Mutational analysis of a minibinder against dihydropteroate synthase

The target is dihydropteroate synthase from Candidatus Kinetoplastibacterium.

Target sequence: MDKKFQCGRFEFSLNRPIVMGIINVTPDSFSDGGAYSSIDAAIEHAYKMIDDGVDILDIGGESSRPGSDRVSTSEELKRLLPLIESLKDCGVPLSVDTYKPDVMKSVIDMNVDMINDICGFTLPGSLETVSSSNCGLCVMYMNGDINNMHNCFPDMNVVREANIFFTKQLNRLLKYNSNIKDRIVLDPGLGFGKTIEQNYYLINQLEKLKVFSCPLMIGASRKSMIGKLVDRSVSERLCASVSCALISVMYGANIVRVHDVAETVDSLKILNAIKQGSYTHEAG

Starting binder sequence: RKERFAALPPEYQKKFEPAEKIVSVVYGELELSDDEDEKLVEELMEPIDLLTPEERQLMFKVFLN

This is the structural model for those sequences.
């Protein structure tokens, strides 16, 4: 088993959970202060996450929420590139959430450390684009495609389908270079073409995805699977989101993708103390 | 990993063969057509569901360590 995750300019030990913080750079994410004001707020937010102990910053310029508008490559890059340039020396890896190969190429040329692709690198050109990079690669299982990813199949064995998908995509990636394996993270894609029951079942059965010997990522933060279970609005889902991330780590997740970094980091410190059976107070 | 698998008692080699085949497909050591690949992966994954928790831990130790 790989004990390490190669992530662009960085290397992570898999002996502890990794916290990925979500930064969205879209008009909807900020006030009506304009694109410049939006970038300044995103930079400030990124440095707060770093102060709070985030391990990876995941930057997205196009929303994947239901009802969101698709954006052009040029518009997506206009949102992303100024933020990437501002954060390139911030001290933690930068991940870019994109499924478009042309966006991937541009951000790779700017030396980002990770590509997080909700389409699992299935779009033409994606594999070729990332195979020559040093980026970490998050391969997400989406049931369906970007245009129909909110259709659900209640009778589907979602864990089996995830395993079929990961088997195929890992085979495709490793044909380019067997060393790519050290850079791959698998994400079962909670909320992407799955019922709420199937989302929880994926977490419950996360151990079955370990056959691939890749780190596993879970992103449940603030999603409707939580909100409908606890009957709370997006702004009231903090405690349940942190709980879901913590429990996902207990079930085998190596990386958790979250909005609430400080609270998640705290919860994982508690988990570590309990697992060790003793308390160790360190500054670092 | 192939060495750790081959060192298992024959009983466990048989039980863990589906996992070994999935890993072999991933690394291109076992080649199947697209239709056969999906069907065989389904057939290989079903026996993994039948393993006890202790057997799954042993299997993951062979392939994850």
């Amino acid at each position: 088993m790989d004990k390490k995750f190669q992530c662009g300019r960085f290397e992570f030990s898999l002996n502890r959970p990794i916290v990925m913080g979500i930064i969205n750079v879209t008009p909807d994410s900020f006030s009506d202060g304009g694109a410049y004001s939006s970038i300044d707020a995103a930079i400030e937010h990124a440095y707060k996450m770093i102060d709070d102990g985030v391990d990876i910053l995941d930057i997205g310029g196009e929303s994947s929420r239901p009802g969101s508008d698709r954006v052009s490559t040029s518009e997506e890059l206009k949102r992303l590139l100024p933020l990437i340039e501002s954060l390139k020396d911030c001290g933690v890896p930068l991940s870019v959430d994109t499924y478009k190969p042309d966006v991937m190429k541009s951000v790779i040329d700017m030396n980002v450390d990770m590509i997080n692709d909700i389409c699992g690198f299935t779009l033409p050109g994606s594999l070729e684009t990332v195979s020559s990079s040093n980026c970490g690669l998050c391969v997400m299982y989406m049931n369906g495609d970007i245009n129909n990813m909110h259709n659900c199949f209640p009778d589907m064995n979602v864990v089996r389908e995830a395993n079929i998908f990961f088997t195929k995509q890992l085979n495709r990636l490793l044909k380019y270079n067997s060393n790519i394996k050290d850079r791959i993270v698998l994400d079962p894609g909670l909320g992407f073409g799955k019922t709420i029951e199937q989302n929880y079942y994926l977490i419950n059965q996360l151990e079955k995805l370990k056959v691939f010997s890749c780190p596993l990522m879970i992103g449940a933060s603030r999603k409707s699977m939580i909100g409908k279970l606890v009957d709370r609005s997006v702004s009231e889902r903090l405690c349940a989101s942190v709980s879901c991330a913590l429990i996902s780590v207990m079930y085998g997740a190596n990386i958790v993708r979250v909005h609430d970094v400080a609270e998640t980091v705290d919860s994982l410190k508690i988990l570590n103390a309990i697992k060790q059976g003793s308390y160790t107070h360190e500054a670092g | 990993r192939k060495e750790r698998f081959a060192a298992l008692p024959p009983e466990y080699q048989k039980k863990f063969e589906p996992a070994e085949k999935i890993v072999s497909v991933v690394y291109g050591e076992l080649e199947l057509s697209d239709d056969e690949d999906e069907k065989l992966v389904e057939e290989l994954m079903e026996p993994i569901d039948l393993l006890t928790p202790e057997e799954r831990q042993l299997m993951f130790k062979v392939f994850l360590n």

All structures and binding outcomes described here are computational predictions, and none comes from an assay.

1. The starting binder, which serves as the first template, is altered by mutating isoleucine 48 to phenylalanine, at a helix 3 position with no steady target contact. Its predicted grip is thereby tightened. Phe48 rests against target Glu207 and Lys208, probably because the larger ring reaches the aliphatic parts of their side chains. This design becomes the template.

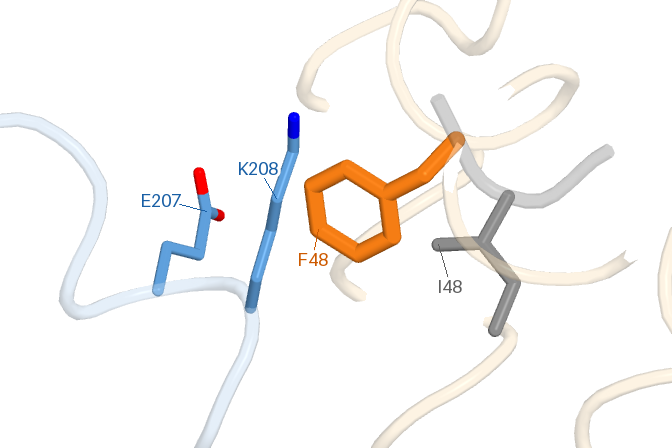
Isoleucine 48 to phenylalanine beside target Glu207 and Lys208, with the old side chain gray, the new one orange and target residues blue. The close-ups each come from a single predicted structure, whose polar contacts are dashed; only those that persist from model to model count as bonds in the text.

2. Binder Val26, in helix 2, lies against target Thr167, Leu170 and Phe212. For the design carrying valine 26 to lysine, the predicted association is strongly disfavored relative to the template. No reliable pose emerges, but burying a charge in this largely nonpolar patch is likely to be costly.

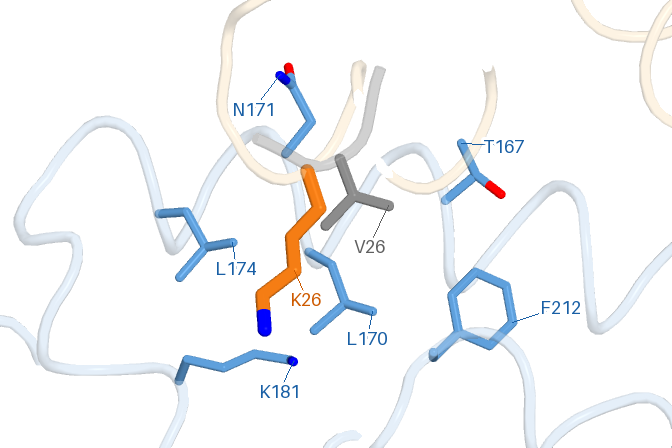
Valine 26 to lysine, overlaid on the template's pose, with target Thr167, Leu170, Asn171, Leu174, Lys181 and Phe212.

3. Binder Phe63, in helix 4, makes a backbone hydrogen bond to target Ser213. The predicted effect of phenylalanine 63 to leucine on binding, judged against the template, is neutral. Leu63 has no lasting contact, while binder Asp34 gains a salt bridge to target Lys168 and binder Leu64 meets target Val211. The ring seems dispensable, though the template retains it.

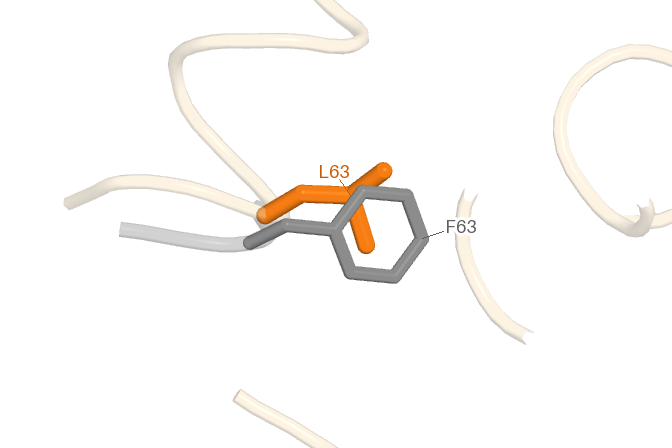
Phenylalanine 63 to leucine, with no target residue near enough to draw.

4. The binder is altered by mutating leucine 44 to tyrosine, replacing a helix 3 residue that touches target Val211. Its modelled grip is thereby greatly tightened. Tyr44 lies against target Lys208 and Val211 and hydrogen-bonds to the Lys208 backbone, suggesting that the ring fills space while the hydroxyl anchors it. Binder Ile22 also reaches target Val211, and binder Asp34 pairs with target Lys168. The mutation is carried forward.

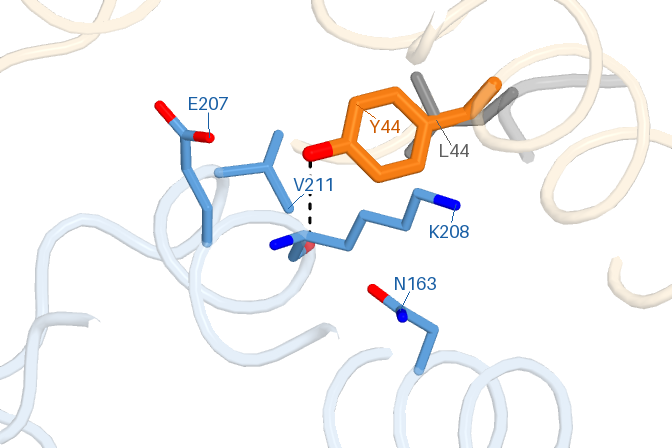
Leucine 44 to tyrosine, with target Asn163, Glu207, Lys208 and Val211.

5. Binder Glu38, in helix 3, contacts target Ile164. For the design carrying glutamate 38 to histidine, the computed association is on par with the template, which stays unchanged. His38 makes the same contact, so a negative charge appears unnecessary here.

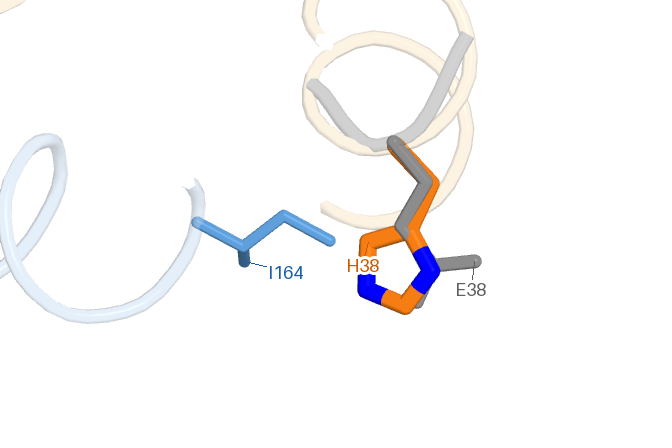
Glutamate 38 to histidine, with target Ile164.

6. Binder Phe48 covers target Glu207 and Lys208, and binder Arg56, in helix 4, forms a salt bridge with that glutamate. The predicted effect of phenylalanine 48 to glutamine with arginine 56 to tyrosine is a large reduction in binding. Gln48 keeps only the lysine contact, and Tyr56 touches the glutamate without pairing with its charge. Either loss could be responsible.

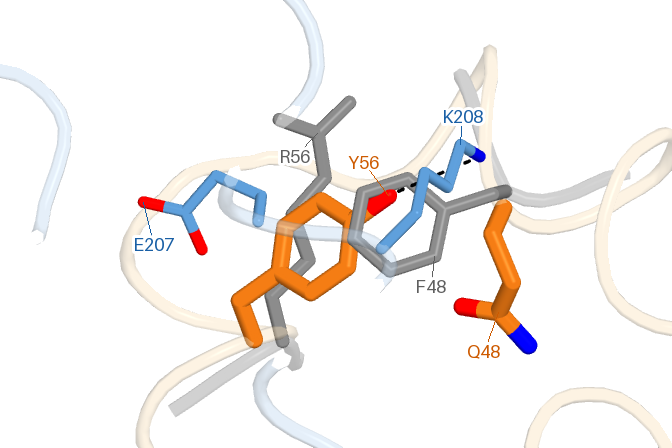
Phenylalanine 48 to glutamine and arginine 56 to tyrosine, with target Glu207 and Lys208.

7. The binder is altered by mutating valine 26 to leucine, where it meets target Thr167, Leu170 and Phe212. Its predicted grip is thereby loosened. Leu26 touches the same residues, so the contacts do not explain the decline. Since lysine also fares poorly, the site may prefer a compact nonpolar side chain.

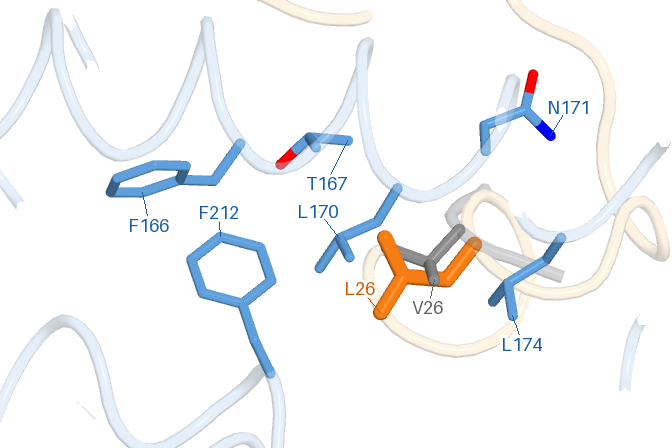
Valine 26 to leucine, with target Phe166, Thr167, Leu170, Asn171, Leu174 and Phe212.

8. In helix 3, binder Met45 lies against target Val159, Arg160 and Lys208, and binder Phe48 against target Glu207 and Lys208. For the design carrying methionine 45 to glutamine and phenylalanine 48 to histidine, the modelled association is strongly disfavored. Both positions keep their partners, Gln45 adds a hydrogen bond to the target Val159 backbone, and binder Glu38 reaches target Arg160. The more polar replacements may cost more to strip of water, though their effects cannot be separated.

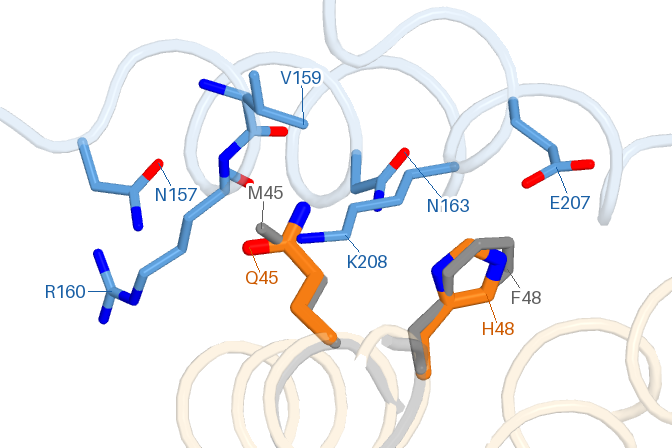
Methionine 45 to glutamine and phenylalanine 48 to histidine, with target residues including Val159, Arg160, Glu207 and Lys208.

9. The binder's terminal loop residue, Asn65, hydrogen-bonds to target Asp182. The computed effect of asparagine 65 to glutamine on binding is neutral, and the template stands. Gln65 finds no stable partner, which suggests that this bond at the chain's end contributes little.

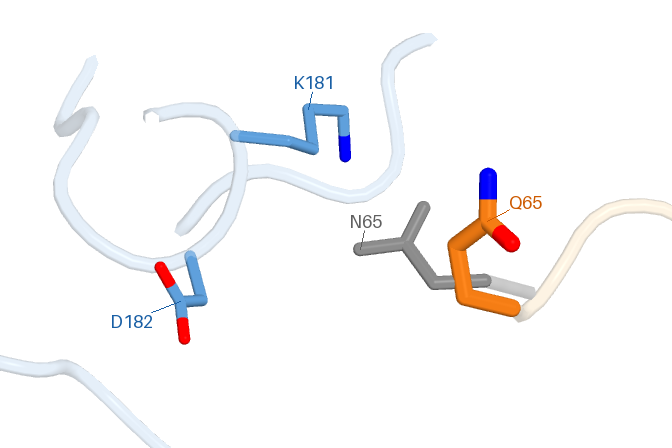
Asparagine 65 to glutamine, with target Lys181 and Asp182.

10. The binder is altered in helix 3 by mutating glutamate 38 to tryptophan and glutamate 42 to tryptophan. The first glutamate touches target Ile164, and the second lies against target Arg160 in a salt bridge. The predicted grip is loosened. Trp38 contacts both target residues, but Trp42 only grazes the arginine. The lost charge pair may outweigh a new one between binder Asp37 and target Lys168, although the bulk of either ring could also matter.

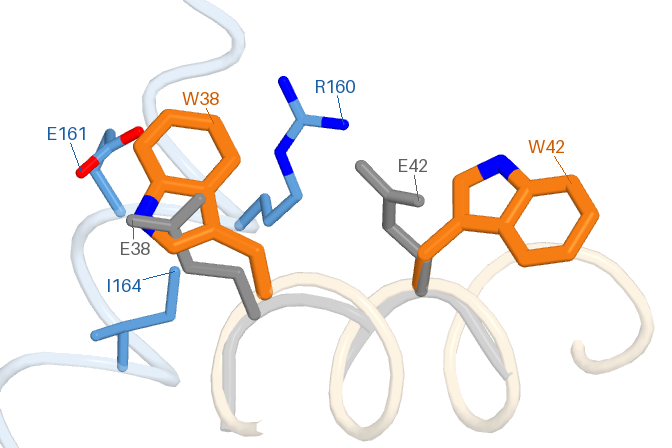
Glutamates 38 and 42 to tryptophan, with target Arg160, Glu161 and Ile164.

11. Binder Asp49, in helix 3, forms a salt bridge with target Lys208. For the design carrying aspartate 49 to alanine, the predicted association is disfavored relative to the template. The short, uncharged Ala49 makes no persistent contact, implying that the charge pair is useful.

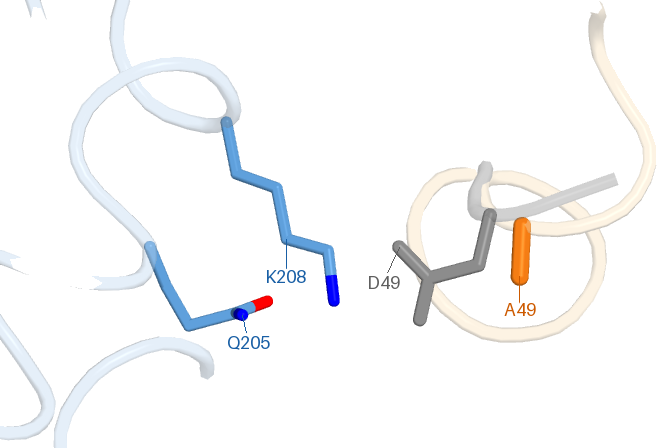
Aspartate 49 to alanine, with target Gln205 and Lys208.

12. Binder Tyr27, in helix 2, rests on target Leu174. The modelled effect of tyrosine 27 to phenylalanine on binding is neutral. Phe27 touches target Leu174 and Lys181, while binder Met45 loses contact with target Lys208. The hydroxyl appears to add little, but the mutation is not adopted.

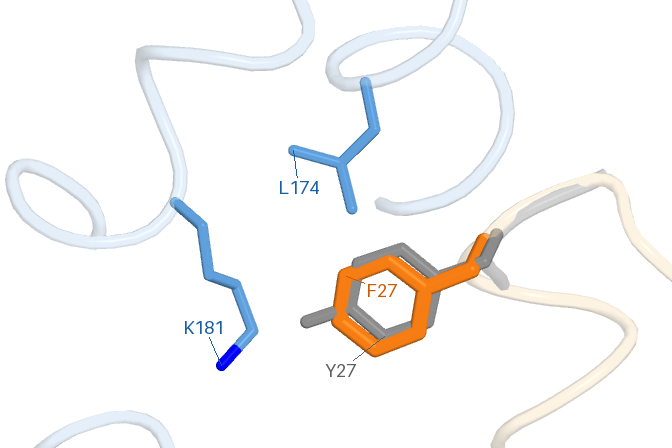
Tyrosine 27 to phenylalanine, with target Leu174 and Lys181.

13. The binder is altered by mutating tyrosine 44 to methionine, replacing the residue that contacts target Lys208 and Val211 and bonds to the lysine's backbone. Its computed grip is thereby loosened. Met44 merely brushes target Asn163, Lys208 and Val211, and binder Ile22 parts from that valine. Like leucine, methionine lacks the ring and hydroxyl that probably secure this site.

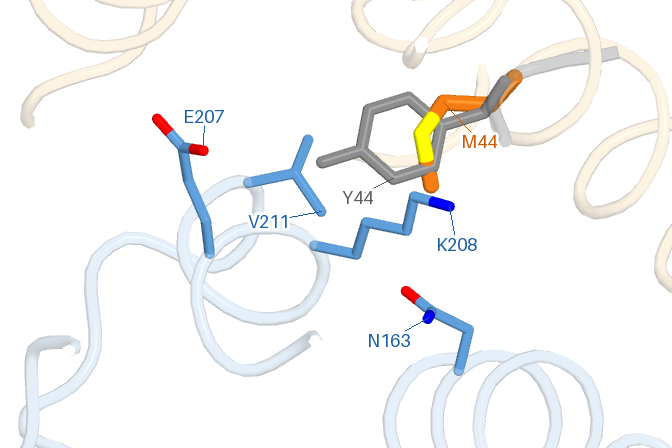
Tyrosine 44 to methionine, with target Asn163, Glu207, Lys208 and Val211.

14. Binder Phe63 meets target Ser213 through a backbone hydrogen bond. For the design carrying phenylalanine 63 to lysine, the expected association is on par with the template, which is retained. Lys63 only skims the serine, and binder Met45 no longer touches target Lys208. Together with the leucine variant, this points to a tolerant position.

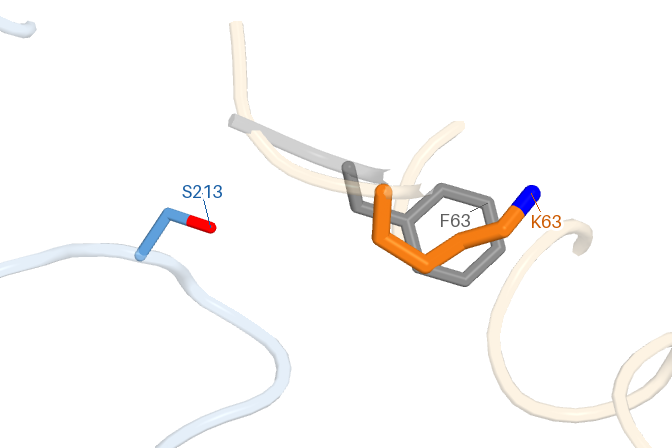
Phenylalanine 63 to lysine, with target Ser213.

15. In helix 3, binder Asp37 scarcely reaches target Lys168, while binder Glu42 lies against target Arg160 in a salt bridge. The predicted effect of aspartate 37 to isoleucine with glutamate 42 to aspartate is an improvement in binding. Ile37 settles against target Thr167 and Lys168, and Asp42 preserves the interactions with the arginine. Binder Asp34 gains packing against target Lys168, while binder Met45 loses target Lys208. The added nonpolar contact plausibly helps, but neither mutation is tested alone. Both enter the template.

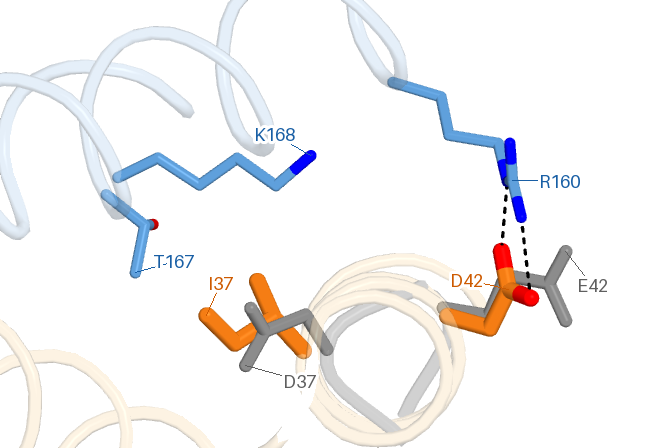
Aspartate 37 to isoleucine and glutamate 42 to aspartate, with target Arg160, Thr167 and Lys168.

16. The binder is altered by mutating leucine 64 to alanine, at a loop position touching target Lys3. Its predicted grip stays about as it was, and the template is kept. Ala64 makes only glancing contact with target Met1, Lys3 and Ser213, so the larger side chain seems to contribute little.

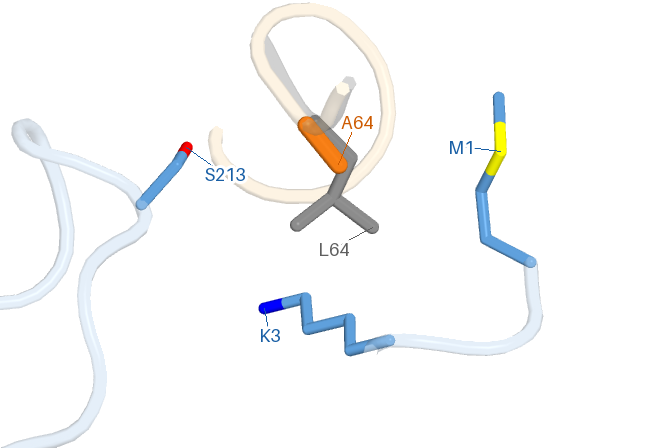
Leucine 64 to alanine, with target Met1, Lys3 and Ser213.

17. In helix 3, binder Val41 contacts target Arg160, Asn163 and Ile164, and binder Met45 contacts target Val159 and Arg160. For the design carrying valine 41 to tyrosine and methionine 45 to glutamate, the predicted association is strongly disfavored. Tyr41 touches target Asn163 and Ile164 and hydrogen-bonds to target Thr167 and the Asn163 backbone, while Glu45 trades its packing for a salt bridge with target Lys208. Binder Glu38 gains a backbone hydrogen bond to target Arg160, binder Ile37 shifts from target Thr167 to Ile164, and binder Asp42 and Tyr44 lose packing against target Arg160 and Lys208, respectively. The new polar bonds apparently fail to offset the disturbed fit, which either mutation could cause.

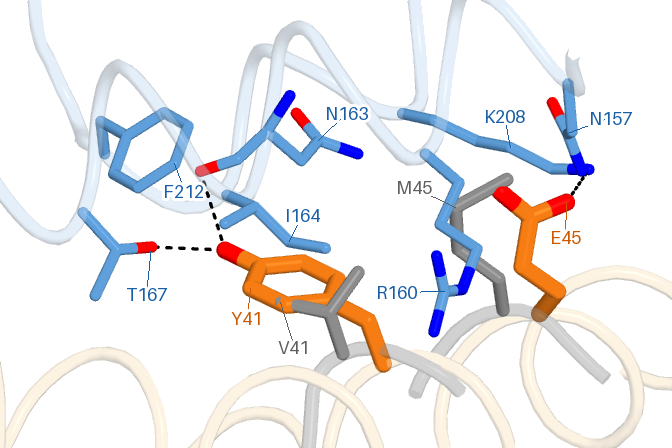
Valine 41 to tyrosine and methionine 45 to glutamate, with target residues including Arg160, Asn163, Ile164, Thr167 and Lys208.

The best design overall is design 15, which is predicted to bind far better than the start. It combines isoleucine 48 to phenylalanine, leucine 44 to tyrosine, aspartate 37 to isoleucine and glutamate 42 to aspartate, and its interface is modelled with confidence.

Final binder sequence: RKERFAALPPEYQKKFEPAEKIVSVVYGELELSDDEIEKLVDEYMEPFDLLTPEERQLMFKVFLN

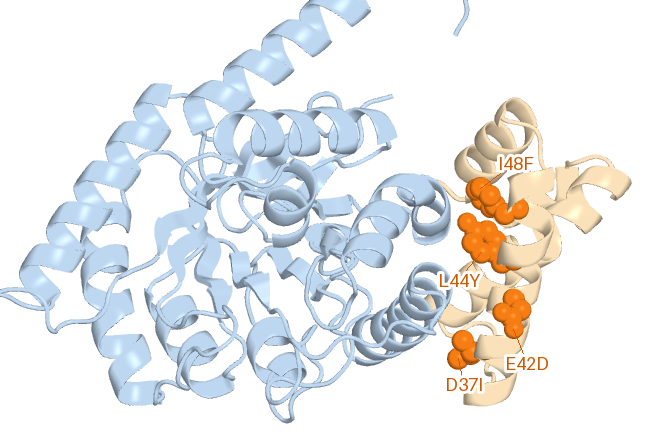
The final complex, with the target pale blue, the binder pale orange and side chains that differ from the start as orange spheres.

The predictions favor an interface carried largely by binder helix 3, with tyrosine at 44 and phenylalanine at 48 covering target Glu207, Lys208 and Val211. In helix 2, they favor a compact valine at 26 against target Leu170 and Phe212. Aspartate at binder position 49 usefully pairs with target Lys208. Evidence from paired mutations, which is less certain, supports a binder with nonpolar Ile37, Val41 and Met45, an acid at 42 facing target Arg160, and arginine at 56 facing target Glu207. Binder positions 27, 38 and 63 to 65 tolerate the single substitutions tried. The predictions disfavor charge or extra length at 26, removal of the acid at 49, and combinations that exchange the nonpolar side chains of helix 3 for more polar ones, even when new hydrogen bonds result.